User: The target is a B3 domain-containing protein from the plant order Ericales. Where does my 67-residue minibinder sit on it?

Target sequence: MDDLNYAPQEPEMWPVSKVLTSSDTSISNAKLHFPKHPFQDRVVEQMGADQKRTLNTDSFRLVVQVVDNDTNEHREMILTNVGCGYNLSSMWGEVIRKKNLKAKQVIRVRWADDCLHFTVPPQSD

Starting binder: DPAVVLLEQAEAATTMREKVHLFAQFQRVLVRRRRERDRLAGQNEKALAASAARLKRLTKRMHRLFD

Here is the predicted structure of the unmutated complex.
């Protein structure tokens, strides 16, 4: 009865991963930046038509529900299309502080149930 | 006008959490009006243009709270 767990397919469950930069974890900056690819293809394109129109054509700022999958905390944040990518802001600073986020940690995100879900798994040593 | 009320509430709110929540409500109003405007597009293009211009100015005021 020594069933080994096959390697989970983390990229399929979490289609976007990013190594957090100093800027992403700066309280004074309080913005998480996603380069356009793969975030646009794997997150934004899964949004509803009205959300995509708001984000890509009309105002370029979309209020999204953000779910911390480690704590089940829900927050409303602003996702902004900045041309070269997307910034998540407004309540991101609270996440940095509460989770004590540091550069070089990995954040993983997915779009599901009209929410942006994220996890910051423990670093492997 | 519900959009103006929400904007004035967001301008008066004292926390970022409440400002973002009011922006979410404001966004829902704008989407609903955009859908209605699109439905009426063949009926009165001048009135629709005026409505869109007004909402664009209101949206800019809301966005400035987060710049």
């Amino acid at each position: 009865m020594d069933d080994l767990n096959y390697a989970p397919q983390e990229p399929e469950m979490w289609p976007v991963s990013k190594v957090l930069t100093s800027s992403d974890t700066s309280i004074s900056n309080a913005k998480l930046h996603f380069p356009k690819h793969p975030f646009q293809d794997r997150v934004v394109e899964q949004m509803g038509a009205d959300q995509k129109r708001t984000l890509n054509t009309d105002s370029f700022r979309l209020v999204v529900q953000v779910v911390d999958n480690d704590t089940n905390e829900h927050r409303e944040m602003i996702l902004t299309n900045v041309g070269c990518g997307y910034n998540l802001s407004s309540m991101w600073g609270e996440v940095i502080r509460k989770k004590n986020l540091k550069a070089k940690q990995v954040i993983r995100v997915r779009w599901a149930d009209d929410c942006l879900h994220f996890t910051v798994p423990p670093q492997s040593d | 006008d519900p959009a103006v009320v929400l904007l004035e509430q967001a301008e008066a709110a004292t926390t970022m959490r409440e400002k973002v929540h009011l922006f979410a409500q404001f966004q829902r109003v704008l989407v609903r009006r955009r859908r209605e405007r699109d439905r009426l597009a063949g009926q009165n293009e001048k009135a629709l243009a005026a409505s869109a211009a007004r909402l664009k100015r209101l949206t800019k005021r809301m966005h400035r709270l987060f710049d």

Reply: The site centers on target strands carrying Arg61 to Val63 and Arg75 to Ile78. On one side lie Ser90, Met91 and Glu94, and on the other is a charged helical patch with Asp50, Arg53 and Asp58. The binder lays its second helix across this surface, and the end of its third helix adds contacts.

All structures and effects here are computed rather than measured, with each effect drawn from a comparison of predicted interfaces. Each variant is compared with the template, meaning the best design so far.

User: What does mutating the binder's arginine 54 to tyrosine do?

Reply: Arg54 is in the third helix and has no stable contact with the target. The mutation is predicted to be neutral, so the starting design remains the template. Tyrosine finds no partner either, which probably explains why trading a charge for a ring matters little.

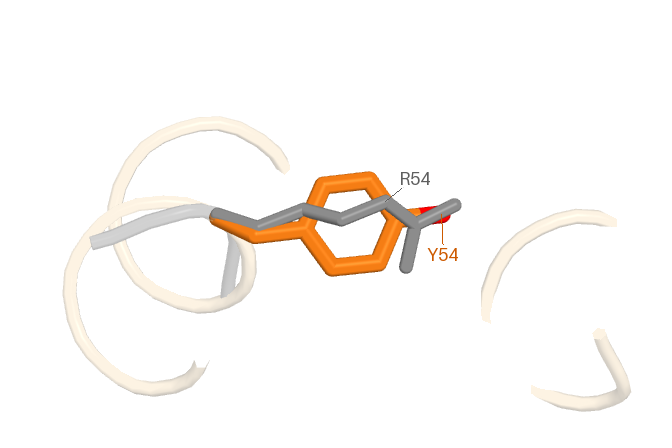
Arginine 54 to tyrosine, with the old side chain gray and the new one orange; target residues, blue in close-ups, are too distant to appear here. These views use one predicted model apiece and draw its polar contacts as dashes; the text follows the consensus of the predictions, so the two can differ.

User: And phenylalanine 66 to tyrosine?

Reply: Phe66, at the end of the third helix, rests against the target's Ile78. This variant ranks lower, and the model cannot place it with confidence. Tyrosine adds only a hydroxyl, so a plausible cause is that a polar group fits poorly in this hydrophobic contact.

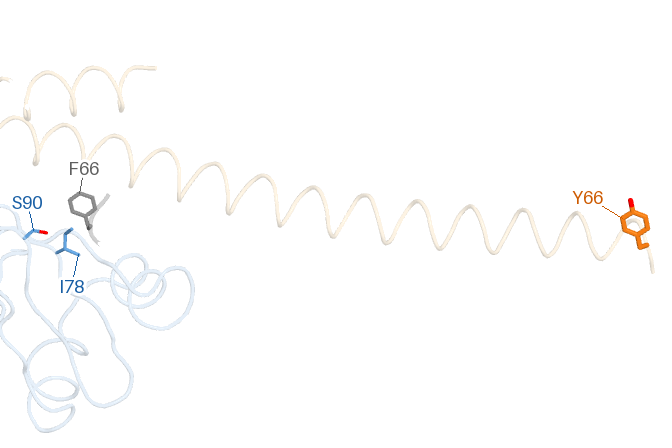
Phenylalanine 66 to tyrosine, overlaid on the template's pose, with target Ile78 and Ser90.

User: What about glutamine 27 to threonine?

Reply: Gln27, in the second helix, touches the target's Leu62 and hydrogen-bonds to the backbone of its Val63. The mutation is computed to be unfavorable. No reliable pose emerges, but threonine is probably too short to reach that backbone.

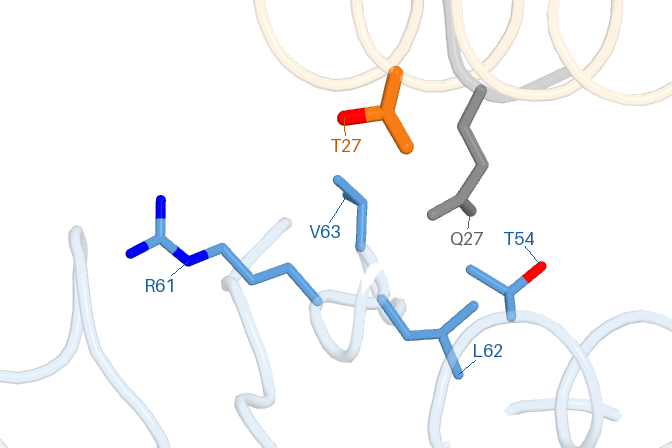
Glutamine 27 to threonine, overlaid on the template's pose, with target Thr54, Arg61, Leu62 and Val63.

User: And glutamine 27 to phenylalanine?

Reply: This replaces the same contacts with target Leu62 and Val63. The modelled interaction gets weaker, and the binder's placement is uncertain. Phenylalanine has length but no hydrogen-bonding group, so the two variants together suggest that this position needs both reach and a polar tip. Gln27 stays.

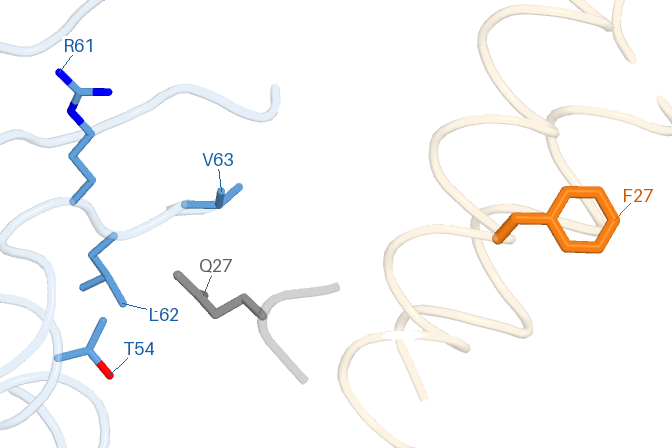
Glutamine 27 to phenylalanine, overlaid on the template's pose, with target Thr54, Arg61, Leu62 and Val63.

User: How does alanine 24 to valine fare?

Reply: Ala24, in the second helix, sits against the target's Val63. By the model, the variant is less likely to bind, and it has no well-defined pose. The branched side chain may crowd a close fit, and valine also suits helices less well than alanine.

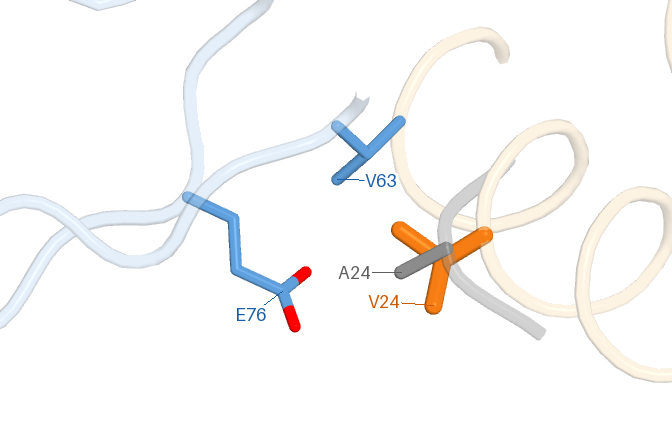
Alanine 24 to valine, with target Val63 and Glu76.

User: What happens with aspartate 38 to proline?

Reply: Asp38, late in the second helix, forms a salt bridge with the target's Arg53. The variant ranks far higher and becomes the template.

Pro38 has no steady contact with the target. The binder's Gln27 also loses its packing against target Leu62, and the binder's Arg34 loses hydrogen bonds to target Thr54 and the Asp50 backbone. These losses do not explain the gain. Proline tends to bend or end helices and might reshape this one usefully, but that is conjecture.

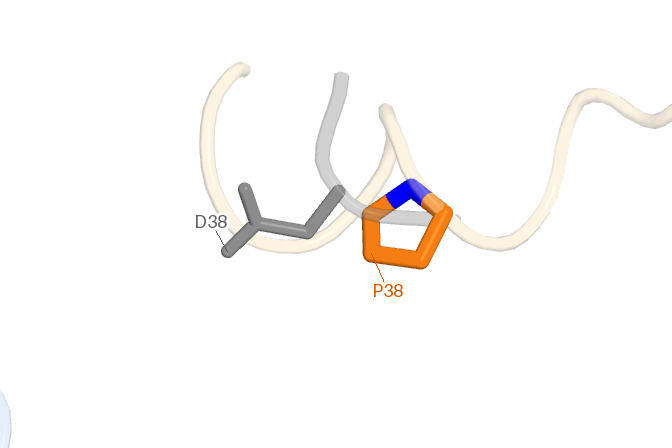
Aspartate 38 to proline, with the old binder overlaid on the new pose and no target residue near enough to draw.

User: With Pro38 in place, what does arginine 54 to tyrosine do?

Reply: The binder's Arg54 still has no lasting partner on the target. The ranking is about the same, and the template is kept. Tyr54 also stays out of contact, so the position appears to remain outside the interface.

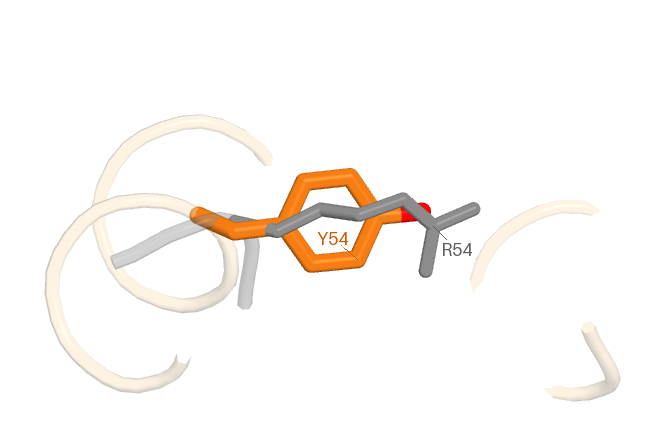
Arginine 54 to tyrosine, with no target residue within drawing range.

User: What about valine 31 to asparagine?

Reply: Val31, in the second helix, lies against the target's Asp50. The mutation is predicted to be deleterious. Asn31 still touches Asp50, so the contacts alone give no reason. Asparagine may support the helix less well, or its amide may shed water without gaining a hydrogen bond in return.

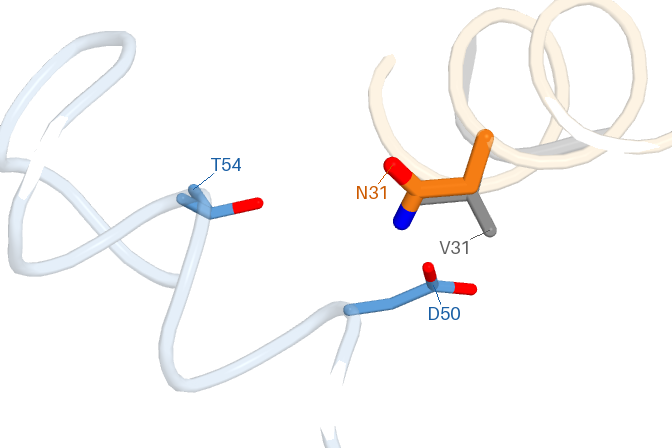
Valine 31 to asparagine, with target Asp50 and Thr54.

User: And leucine 55 to aspartate?

Reply: Leu55, in the third helix, makes no consistent target contact. The mutation is computed to be favorable, so the template now carries Asp55 along with Pro38. Asp55 does not engage the target either, which points to an indirect effect. A negative charge might offset the many arginines and lysines in this helix, or alter how the binder's helices settle together.

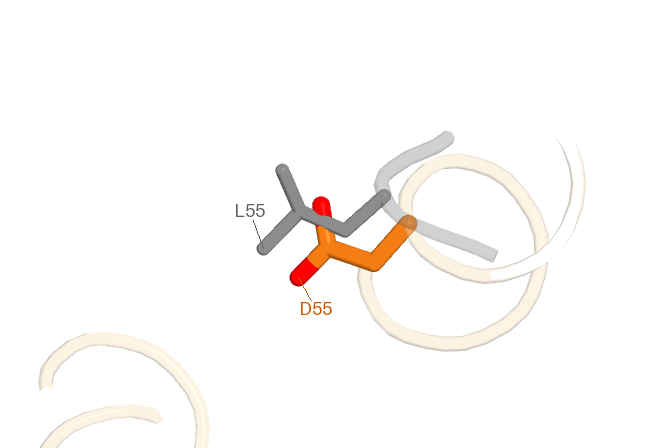
Leucine 55 to aspartate, with no target residue close enough to show.

User: What does serine 51 to glutamine do?

Reply: Ser51 is another third-helix residue without a steady target partner. The modelled interaction is essentially unchanged, and the mutation is not carried forward. Gln51 stays off the target too. Elsewhere, the binder's Arg34 regains its hydrogen bond to the backbone of target Asp50 and packs against target Asp58, apparently to little effect.

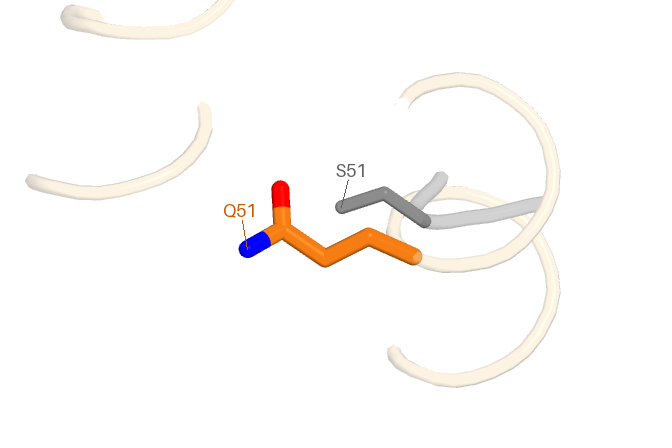
Serine 51 to glutamine, with no target residue near enough to draw.

User: And arginine 54 to tyrosine, now next to Asp55?

Reply: Arg54 has no stable target contact in this template either. The variant ranks about level, so arginine stays. Tyr54 again gains no contact, and the neighboring aspartate does not seem to make the arginine's charge important.

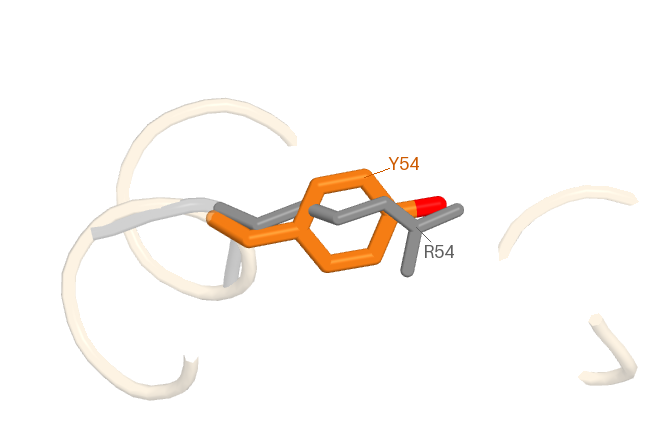
Arginine 54 to tyrosine, with the target too distant to be drawn.

User: How about valine 20 to alanine?

Reply: Val20, in the second helix, nestles against the target's Glu76, Met77 and Ile78. The modelled interaction gets far weaker, with no dependable pose. Alanine lacks two of valine's methyl groups and probably leaves a gap where the helix meets this strand.

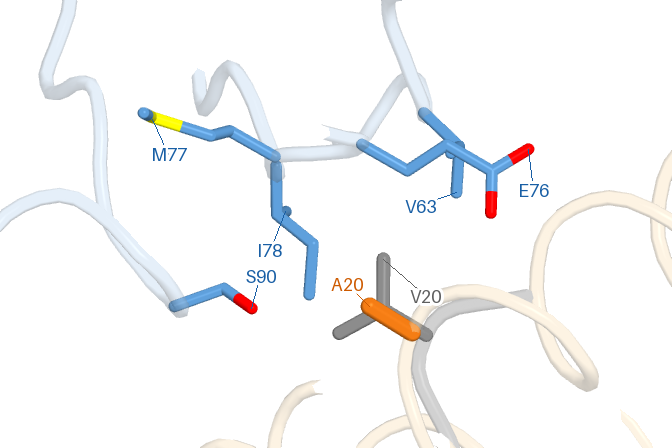
Valine 20 to alanine, with target Val63, Glu76, Met77, Ile78 and Ser90.

User: What happens with aspartate 67 to glutamine?

Reply: Asp67, the binder's C-terminal residue, forms a salt bridge with the target's Arg61. The mutation is predicted to be neutral, and the template stands. Gln67 holds no steady contact, and the backbone of the binder's His63 loses its hydrogen bond to Arg61. These polar links may be worth little at a chain end, where motion and water compete with them.

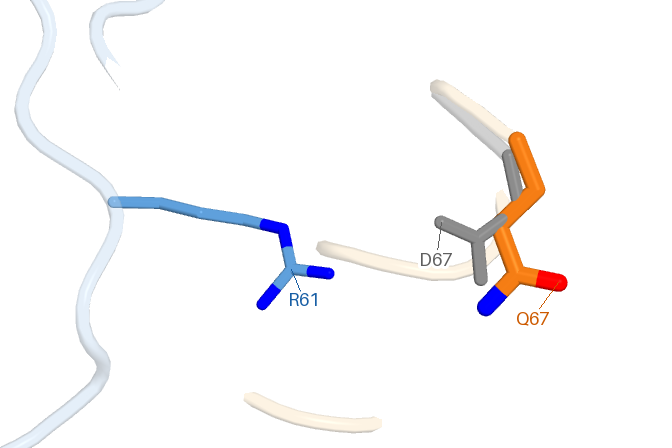
Aspartate 67 to glutamine, with target Arg61.

User: And histidine 63 to lysine?

Reply: His63, in the third helix, leans on the target's Ser59 and Arg61, besides making that backbone hydrogen bond. The variant is far less likely to bind, by the model, which finds no convincing placement for it. Lysine probably gives up the ring's packing while bringing a positive charge close to Arg61.

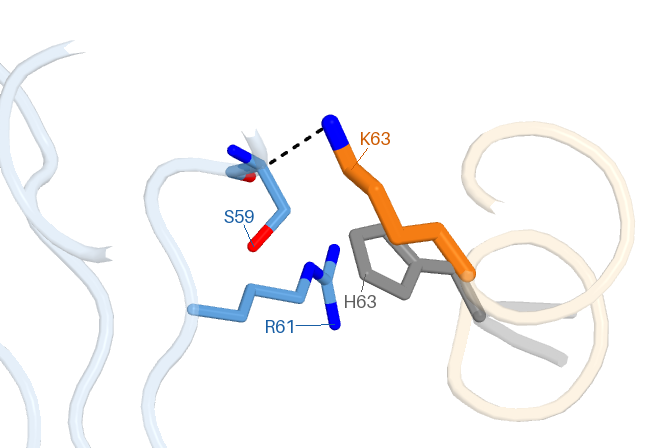
Histidine 63 to lysine, with target Ser59 and Arg61.

User: What about methionine 16 to glutamate?

Reply: Met16, at the start of the second helix, contacts the target's loop residues Ser90 and Met91. The ranking hardly moves, so methionine is retained. Glu16 touches the same pair, suggesting that this edge of the site accepts a long side chain whether nonpolar or acidic.

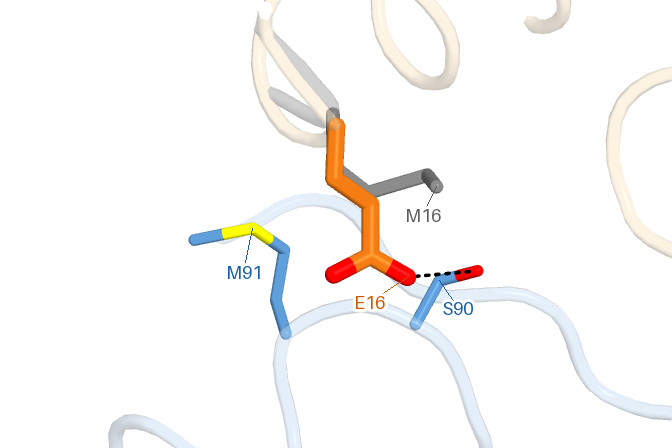
Methionine 16 to glutamate, with target Ser90 and Met91.

User: How does arginine 35 to methionine fare?

Reply: Arg35, in the second helix, makes a salt bridge with the target's Asp50. This mutation is computed to be unfavorable. Met35 only grazes Asp50, and the lost charge pairing is the likely cost.

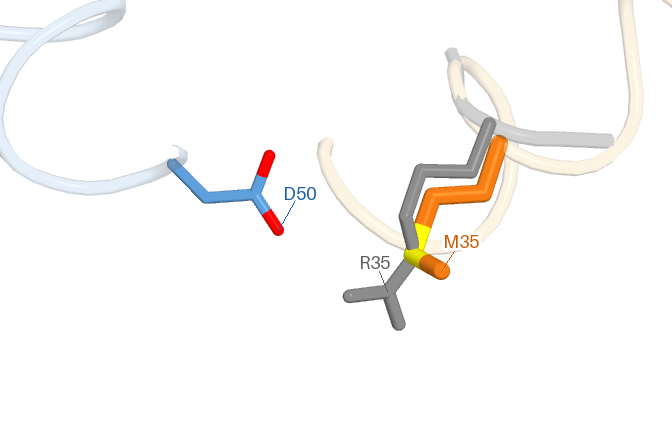
Arginine 35 to methionine, with target Asp50.

User: Which design comes out best overall?

Reply: It is the template carrying aspartate 38 to proline and leucine 55 to aspartate. It ranks far higher than the start and has a confidently predicted interface, although neither new residue steadily touches the target.

Final binder: DPAVVLLEQAEAATTMREKVHLFAQFQRVLVRRRRERPRLAGQNEKALAASAARDKRLTKRMHRLFD

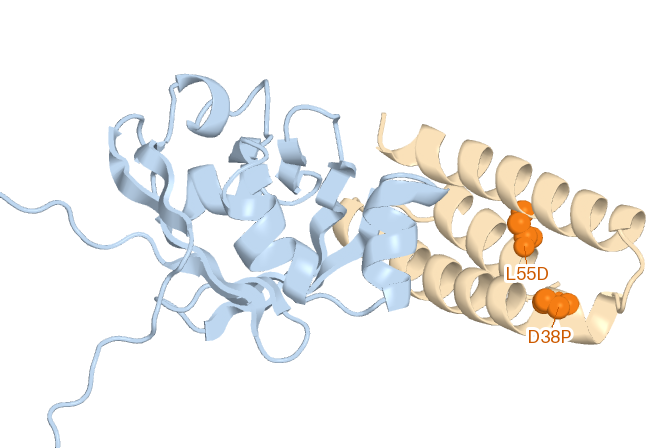
The final complex, with the target pale blue, the binder pale orange and the changed side chains, Pro38 and Asp55, as orange spheres.

User: So what does this target want from a binder?

Reply: The predictions favor a close nonpolar fit to the target's strands: the bulk of Val20 against Glu76 to Ile78, a small Ala24 against Val63, and the plain ring of Phe66 against Ile78. Around these, they favor Gln27 for reaching the strand backbone, His63 beside target Arg61, and Val31 with a positive Arg35 at target Asp50. The binder's Arg17, His21, Phe23 and Arg34 also make contacts, but no variant tests them.

Away from the contacts, the model prefers Pro38 and Asp55, for uncertain reasons, and it tolerates the substitutions tried at binder positions 16, 51, 54 and 67. It argues most strongly against shrinking Val20 or putting lysine at 63. It also disfavors valine at 24, threonine or phenylalanine at 27, asparagine at 31, an uncharged methionine at 35 and an added hydroxyl at 66.